# Nanobody mutants against a Novosphingobium monooxygenase

The target was an antibiotic biosynthesis monooxygenase from Novosphingobium.

Target sequence: MTFAKQYVLTAAEDKVTDLKLALLALAIRVRSIPGASGVEVLQDRDDPANFLFIEHWDSAEAHQSGGKLLGKEAFAPIMGAIGAPPKAYSLDSLMD

Starting nanobody, numbered sequentially rather than by an antibody scheme: EVQLVESGGGLVQAGGSLRLSCVASGIPIDSLYLAWYRQPPGNERDWVATIFGDRIFYADSVKGRFTVSRDNAKNTLYLQMNSLEPEDTATYYCWDLFMDIWGQGTLVTVSS

Predicted complex (target, then binder):
Amino acid sequence: MTFAKQYVLTAAEDKVTDLKLALLALAIRVRSIPGASGVEVLQDRDDPANFLFIEHWDSAEAHQSGGKLLGKEAFAPIMGAIGAPPKAYSLDSLMD
Amino acid sequence: EVQLVESGGGLVQAGGSLRLSCVASGIPIDSLYLAWYRQPPGNERDWVATIFGDRIFYADSVKGRFTVSRDNAKNTLYLQMNSLEPEDTATYYCWDLFMDIWGQGTLVTVSS
């Protein structure tokens, strides 16, 4: 089974655009990592401060290795834009 | 192998203080994205606090009473709990957001 990592993120006040741009930039970087098979960036239509960031990986091991390649600086724009702690889910992808 | 181990729980009277520790092994603690959660008896786990880079977030119910700190030399995350109330009674867990790793928990009981 392939692996997915889902993050739920909430923008701080006046940071919705900053968070959106940070997530889109992160998605480009994640898509280039060996073993990453896709990224989805979704915004809640009813509450635009809320986002889902969904990574698809060949395996949990690929995700763990990919995180090391990104480094901490990749998350700095996201840390500056969130107003609540992110939630995270480690998931099995049931459709292939 | 990355592991998280909590300690420092115990019995304390209302108004008292405790400091919980979460010791990381297998990775430097400043490479983790850590949170404290608690599970009151018979209830679901509730979020308490998160340290995420230089950002620290607290649940409204603990703001001003609880403080998170990190000691990189000891590879340890701390939760300083002051002005404890009976509703703070719970098993406290540390958790890493990125790897989805939980500690075993440490029980805090606050008597009235």

All structures and effects on binding described here were computed, and none was measured in the laboratory.

## 1. F57W

The predicted effect of F57W, in the nanobody's CDR2, was positive. Both rings lay against target I82, G83, A84 and P85, a loop of small or nonpolar residues. The broader indole probably covered this surface more fully. Elsewhere, binder F52 gained contact with target I78, while binder F98 left target G67. This mutant became the best design so far.

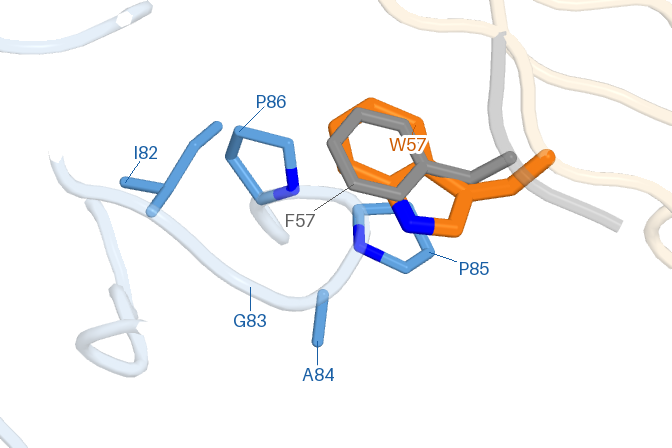
F57W beside target I82, G83, A84, P85 and P86, with the old side chain in gray, the new one in orange and the target in blue. Dashes in these pictures mark polar contacts in a single prediction; the description keeps to bonds found in a majority of the models.

## 2. D30W/L97V

D30W/L97V had a negative predicted effect. In CDR1, D30 had formed a salt bridge with target K72, which the uncharged tryptophan only grazed. In CDR3, the shorter valine kept the backbone hydrogen bond to target K5 and the contact with Y7, but no longer reached P86 or A88. Either mutation could have been responsible, and neither was kept.

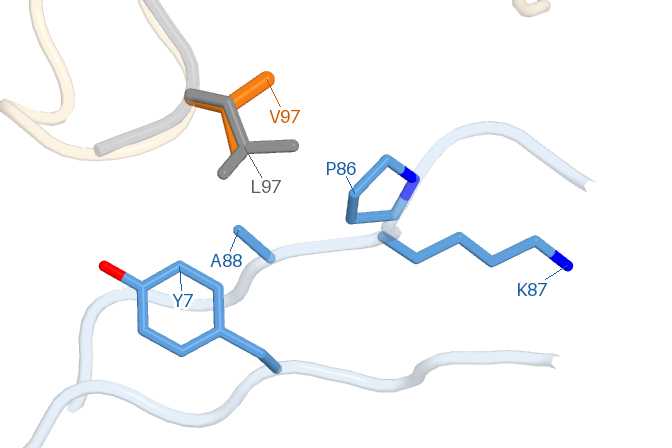
L97V with target Y7, P86, K87 and A88.

## 3. S31W/R55K/M99L

For S31W/R55K/M99L, the predicted effect was negative. Tryptophan at CDR1 position 31 rested against target K72, which serine had only brushed. In CDR2, R55 had donated hydrogen bonds to the backbone of target M79 and I82, whereas lysine reached only I82. CDR3 residue M99 had lain along target Q64, G67 and K68, and leucine made only faint contact in that region. These losses may have outweighed the gain, and the mutant was dropped.

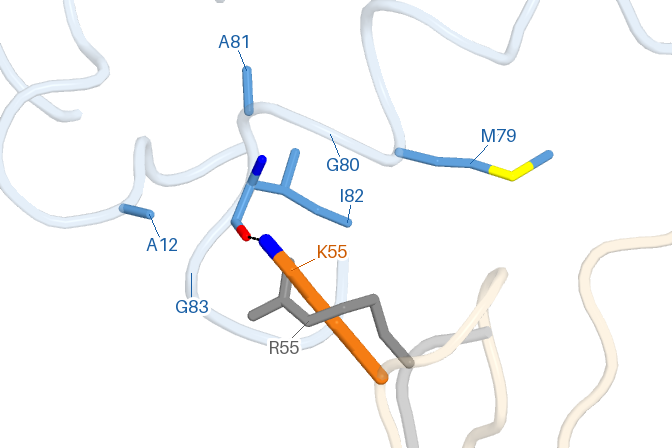
R55K near target M79, G80, A81, I82 and G83.

## 4. F52A

The predicted effect of F52A was essentially neutral. The CDR2 phenylalanine had sat among target I78, M79, I82 and P86, while alanine scarcely reached M79. Binder F98 picked up target M79, which may have compensated in part. Binder D30 traded its salt bridge to target K72 for a backbone hydrogen bond, and binder L97 lost its links to target K5 and A88. The contacts did not fully explain why removing the ring cost so little. F52 was retained.

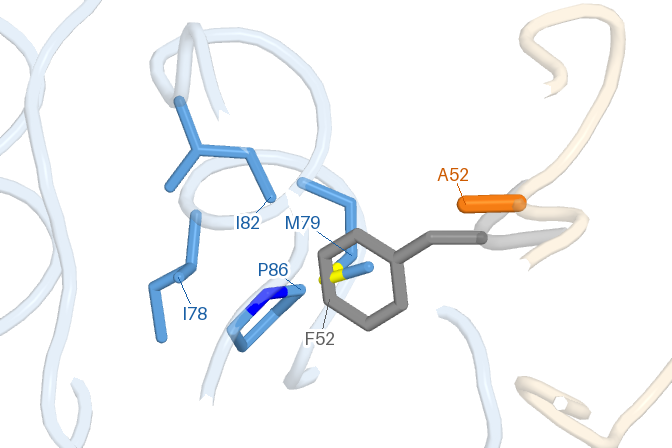
F52A with target I78, M79, I82 and P86.

## 5. L97V/M99L

Combining L97V and M99L gave a negative predicted effect. V97 again fell short of target P86 and A88, and L99 kept target G67 but not Q64 or K68. Binder Y33 gained contact with target K72 and binder F98 with target M79, but the salt bridge from binder D30 disappeared. Reduced coverage by CDR3 plausibly hurt in this setting, and the F57W design remained the best so far.

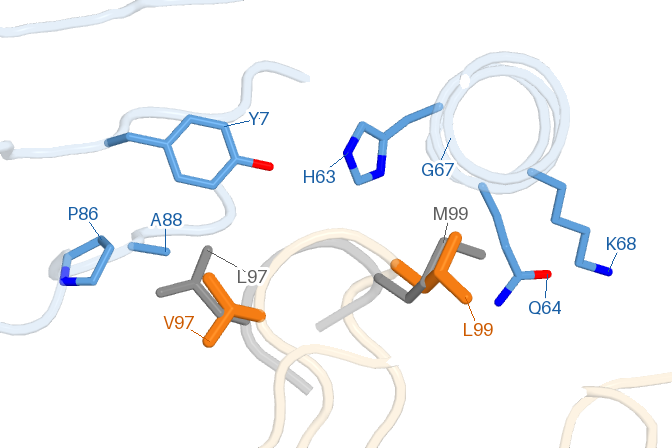
L97V/M99L with target Y7, Q64, G67, K68, P86 and A88.

## 6. Y33K/L97I/F98L

The mutant Y33K/L97I/F98L was negative in its predicted effect. In CDR1, Y33 had leaned on target F75 and M79, nonpolar side chains that the charged lysine hardly met. I97 lost target P86 and A88, perhaps because it branches closer to the backbone than leucine. L98 preserved the phenylalanine's contacts with target Y7 and F75 and added a backbone hydrogen bond to Y7. The visible losses thus lay mainly at the other two positions. None of the mutations was adopted.

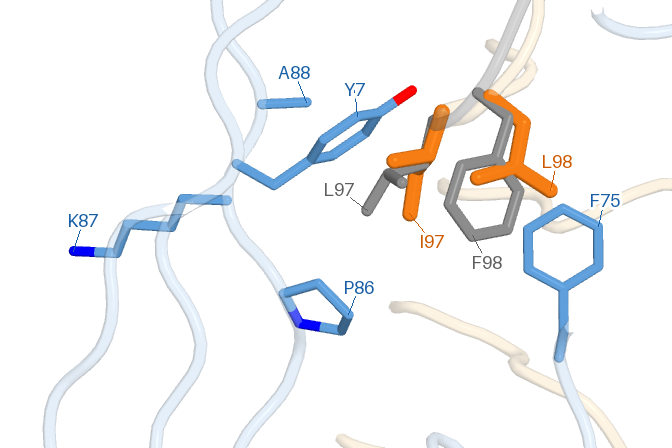
L97I/F98L with target Y7, F75, P86 and A88.

## 7. F52L/W57D/F98V

A negative effect was predicted for F52L/W57D/F98V, which removed three aromatic rings. L52 held only target M79 of the former hydrophobic cluster. D57 made just a glancing contact with target P85, in a loop that offers a carboxylate no positive partner. V98 lay against target G67, K72 and F75, giving up Y7 and the backbone hydrogen bond to H63. Lost nonpolar coverage was a likely cause, and the mutant was discarded.

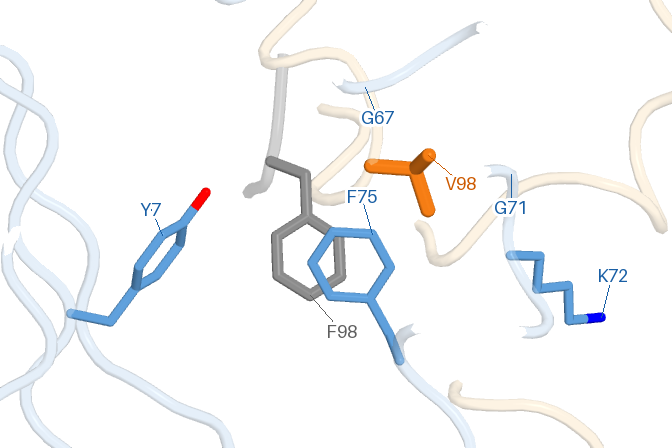
F98V with target Y7, G67, G71, K72 and F75.

## 8. F52Y/R55A

F52Y/R55A had a strongly negative predicted effect. The complex could not be modelled reliably, so the new contacts were unknown. Tyrosine added a hydroxyl to a ring that had been surrounded by nonpolar target residues, and alanine could not replace the arginine's hydrogen bonds to the backbone of target M79 and I82. Either could have unsettled CDR2, and both were rejected.

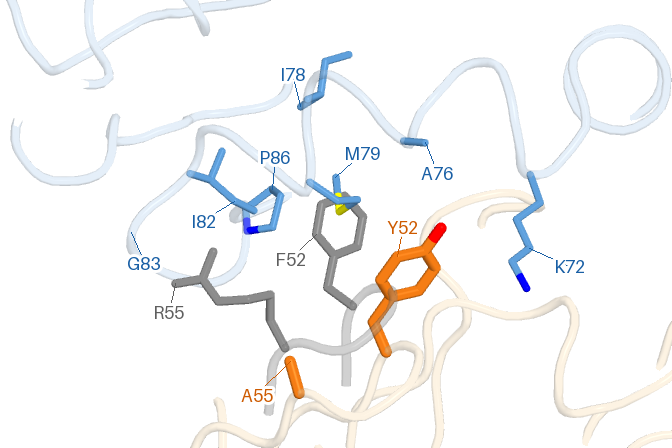
F52Y/R55A with target I78, M79, I82, G83 and P86.

## 9. Y33P/R55K/M99L

With Y33P/R55K/M99L, the predicted effect was positive. Proline gave up the tyrosine's contacts with target F75 and M79 and lightly touched P86, while binder F52 gained target F75. This time K55 kept the hydrogen bonds to the backbone of both target M79 and I82. L99 retained target G67 but lost Q64 and K68.

The contacts alone did not explain the gain. R55K and M99L had also appeared in mutant 3, which pointed to position 33, where proline might have stiffened CDR1 or freed space, but Y33P was not tested alone. All three mutations were carried into the new best design so far.

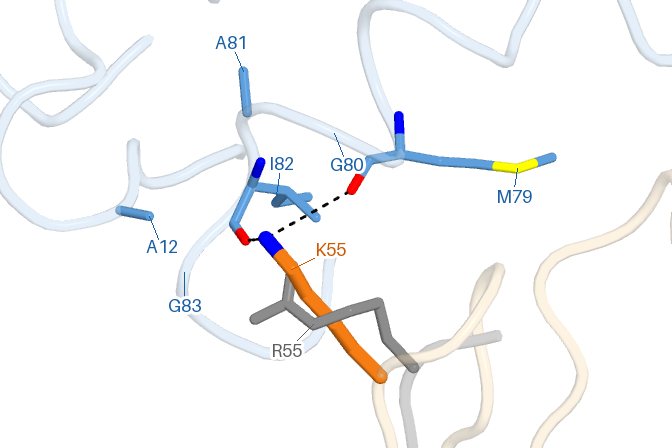
R55K beside target M79, G80, A81, I82 and G83.

## 10. W57Y/L97I/F98R

The predicted effect of W57Y/L97I/F98R was strongly negative. The smaller Y57 no longer reached target I82, and I97 lost target P86 and A88. R98 formed a salt bridge with target E55 and a hydrogen bond to Y7, but gave up the ring's packing against Y7. The new polar contacts may not have repaid the cost of burying a charge and losing nonpolar surface. The mutant was set aside.

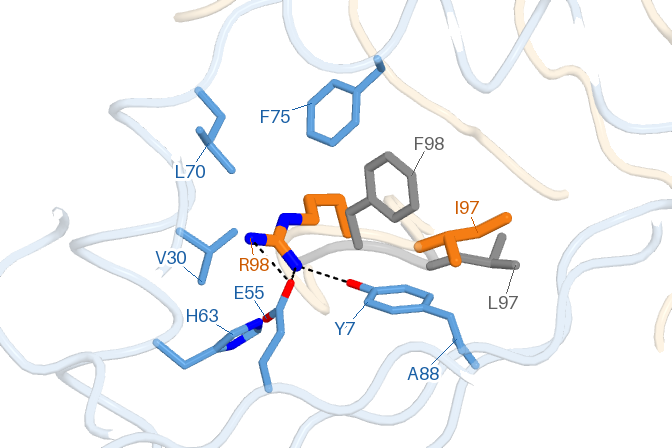
F98R/L97I with target Y7, E55, H63, F75 and A88.

## 11. S31D/W57Y

S31D/W57Y produced a large negative predicted effect. Where serine had rested against target K72, aspartate formed a hydrogen bond to that residue's backbone but no salt bridge. Y57 touched target I82 and P85 while leaving G83 and A84 uncovered. Poorer coverage of this loop would fit the earlier advantage of tryptophan, although the added charge could also have contributed. Neither mutation was kept.

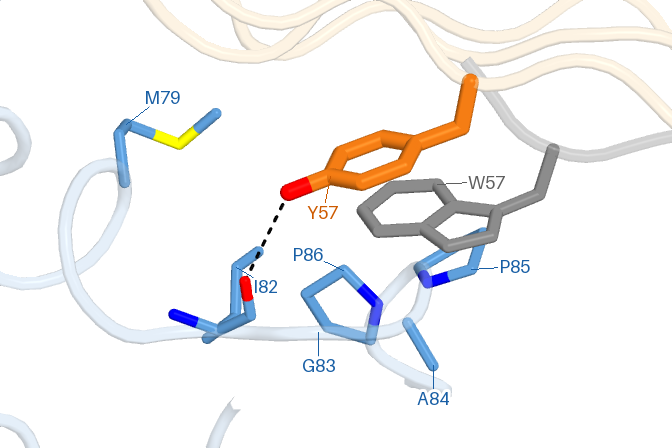
W57Y with target I82, G83, A84, P85 and P86.

## 12. S31M/K55F

For S31M/K55F, the prediction was a markedly negative effect. M31 found no stable partner, and neighbouring D30 lost its salt bridge with target K72. F55 lay against target M79 but could not donate the lysine's hydrogen bonds to the backbone of M79 and I82. The carbonyls at this helix end probably favored a positively charged donor over a ring. The best design so far was unchanged.

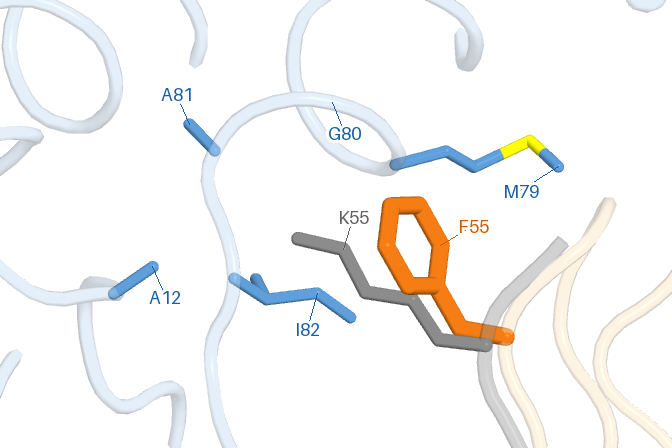
K55F with target A12, M79, G80, A81 and I82.

## 13. S31W/L97V

The predicted effect of S31W/L97V was positive. Serine had met only target K72, whereas tryptophan spread across G71, K72, F75 and M79. V97 kept target P86 but lost A88 and the backbone hydrogen bond to K5. Binder F98 gained target L9 and P86, while binder D30 lost its salt bridge and binder F52 left target F75.

Both mutations had appeared in unfavorable mutants that still carried Y33. Its replacement by proline may have opened target F75 and M79 to the indole, since W31 had contacted only K72 in mutant 3. The pair was carried forward into the best design so far.

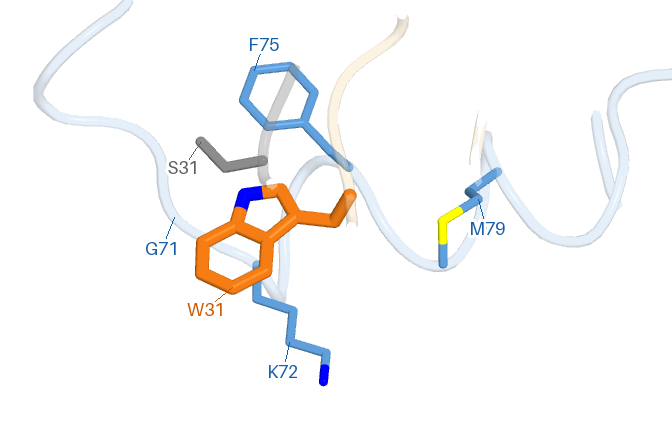
S31W with target G71, K72, F75 and M79.

## 14. T50I/F52L

T50I/F52L, both in CDR2, gave a strongly negative predicted effect. The larger isoleucine contacted target P86 in place of P85. L52 kept target M79 and I82 but lost I78 and P86, and binder L32, P33 and K55 also shed contacts. Because alanine had been tolerated at position 52 in an earlier background, loss of the ring was not an obviously sufficient explanation, and T50I may have disturbed the fit. The mutant was rejected.

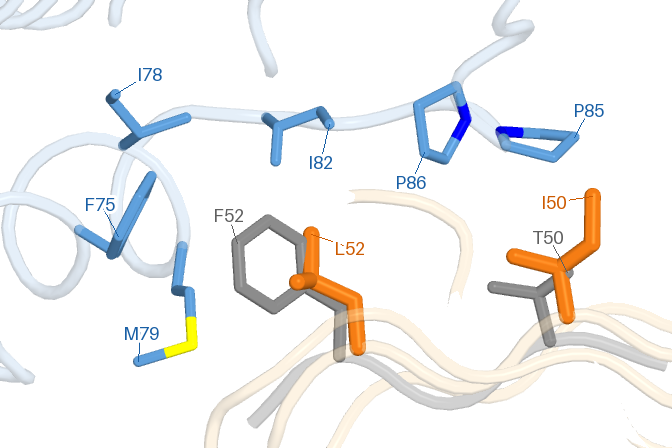
F52L/T50I with target I78, M79, I82, P85 and P86.

## 15. W31D/W57F

A large negative effect was predicted for W31D/W57F. Aspartate retained only target K72, uncovering G71, F75 and M79. F57 met the same loop residues as tryptophan, but reversed the favorable mutation of mutant 1. Binder D30 regained its salt bridge, while binder P33 and V97 lost target P86 and binder F98 lost target L9. The ion pair apparently could not make up for the lost packing, and both tryptophans stayed.

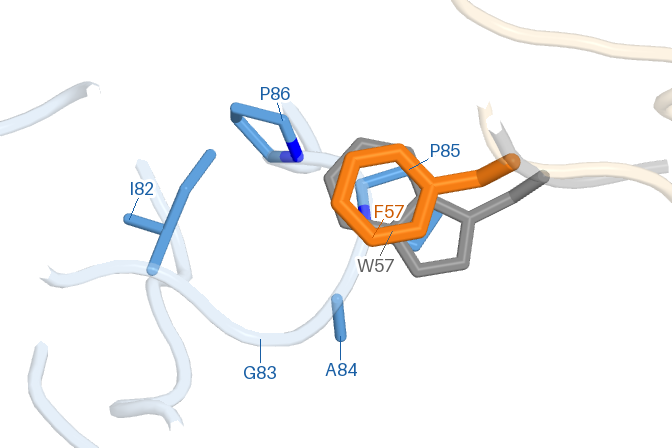
W57F with target I82, G83, A84, P85 and P86.

## 16. W57R

On its own, W57R had a strongly negative predicted effect. No dependable binding geometry emerged, so the arginine's contacts could not be assessed. The stretch from target I82 to P85 has no acidic side chain, and a flexible, charged residue was presumably a poor substitute for the flat indole that had covered it. W57 was retained.

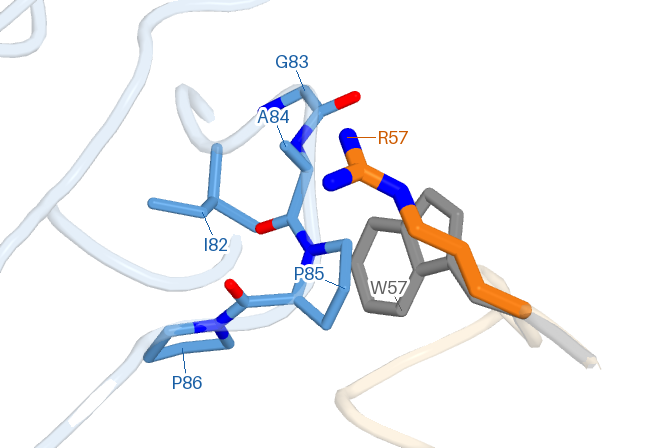
W57R, laid onto the earlier design's pose, with target I82, G83, A84, P85 and P86.

## 17. P33F/G53M/W95M

The predicted effect of P33F/G53M/W95M was sharply negative. F33 kept the proline's contact with target P86. In CDR2, M53 reached target K72, A76 and M79, where glycine had only skimmed M79. In CDR3, M95 lost the tryptophan's contact with target A88. Binder W31 also lost target F75 and M79, suggesting that added bulk at position 33 or 53 had crowded it out. The mutant was not carried forward.

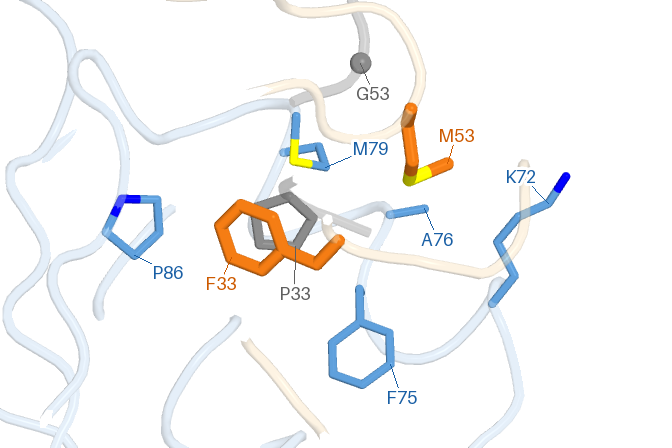
G53M/P33F with target K72, F75, A76, M79 and P86.

## 18. D30P/D100L

D30P/D100L had a large negative predicted effect. Position 30 made only slight contact with target M79 before and after. In CDR3, D100 had formed a salt bridge with target K5, a hydrogen bond to S90 and a backbone hydrogen bond to Q64. Leucine replaced these with nonpolar contacts to K5 and A88, and binder W95 lost target A88. Loss of this polar network was the more evident cause, although proline could have altered CDR1. Neither mutation was adopted.

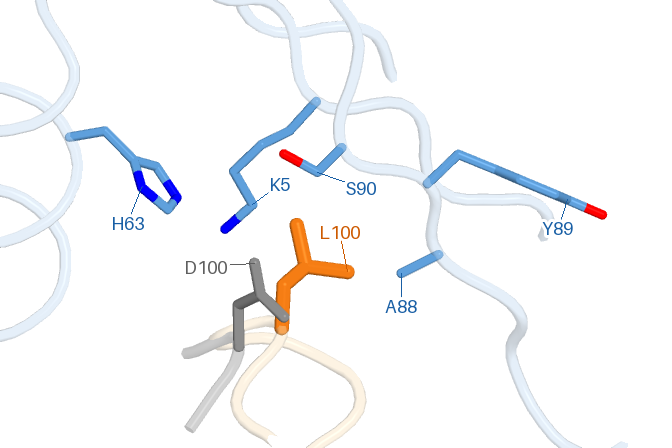
D100L with target K5, H63, A88, Y89 and S90.

## Final design and target preferences

The best design overall was mutant 13, carrying S31W/Y33P/R55K/F57W/L97V/M99L. Its interface was modelled with confidence, and its predicted binding was far better than that of the starting nanobody.

Final sequence: EVQLVESGGGLVQAGGSLRLSCVASGIPIDWLPLAWYRQPPGNERDWVATIFGDKIWYADSVKGRFTVSRDNAKNTLYLQMNSLEPEDTATYYCWDVFLDIWGQGTLVTVSS

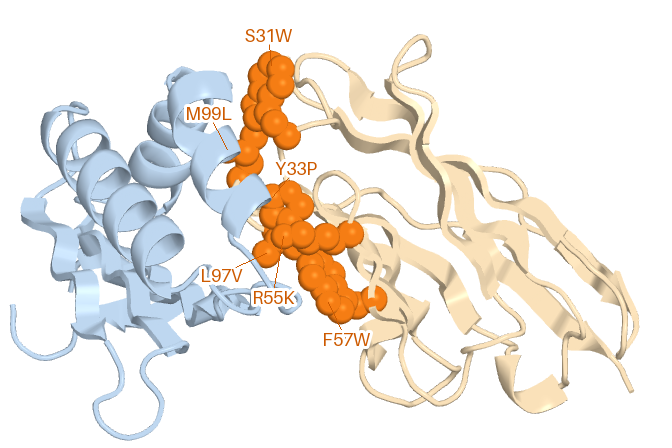
The final complex, with the target in pale blue, the binder in pale orange and the side chains that differ from the start as orange spheres.

The predictions favored broad aromatic coverage of the target's nonpolar surfaces. The clearest case was binder W57 on target I82 to P85, with binder W47 and T50 also meeting P85. Binder W31 covered target G71, K72, F75 and M79 when accompanied by the compact P33. Binder F98 contacted target Y7, L9, F75 and P86, with the small, nonpolar V97 beside it. Binder F52 occupied the patch around target I78, M79 and I82, although it was dispensable in an early design.

The favored polar residues were a positively charged donor at binder position 55, facing the backbone of target I82, and an aspartate at position 100, facing target K5 and S90. The salt bridge from binder D30 to target K72 was not required.

The predictions argued against smaller or charged side chains at binder position 57. Less directly, because these mutations came in combinations, they disfavored charge at 31 or 98, nonpolar residues at 55 or 100, and extra bulk at 33, 50 or 53.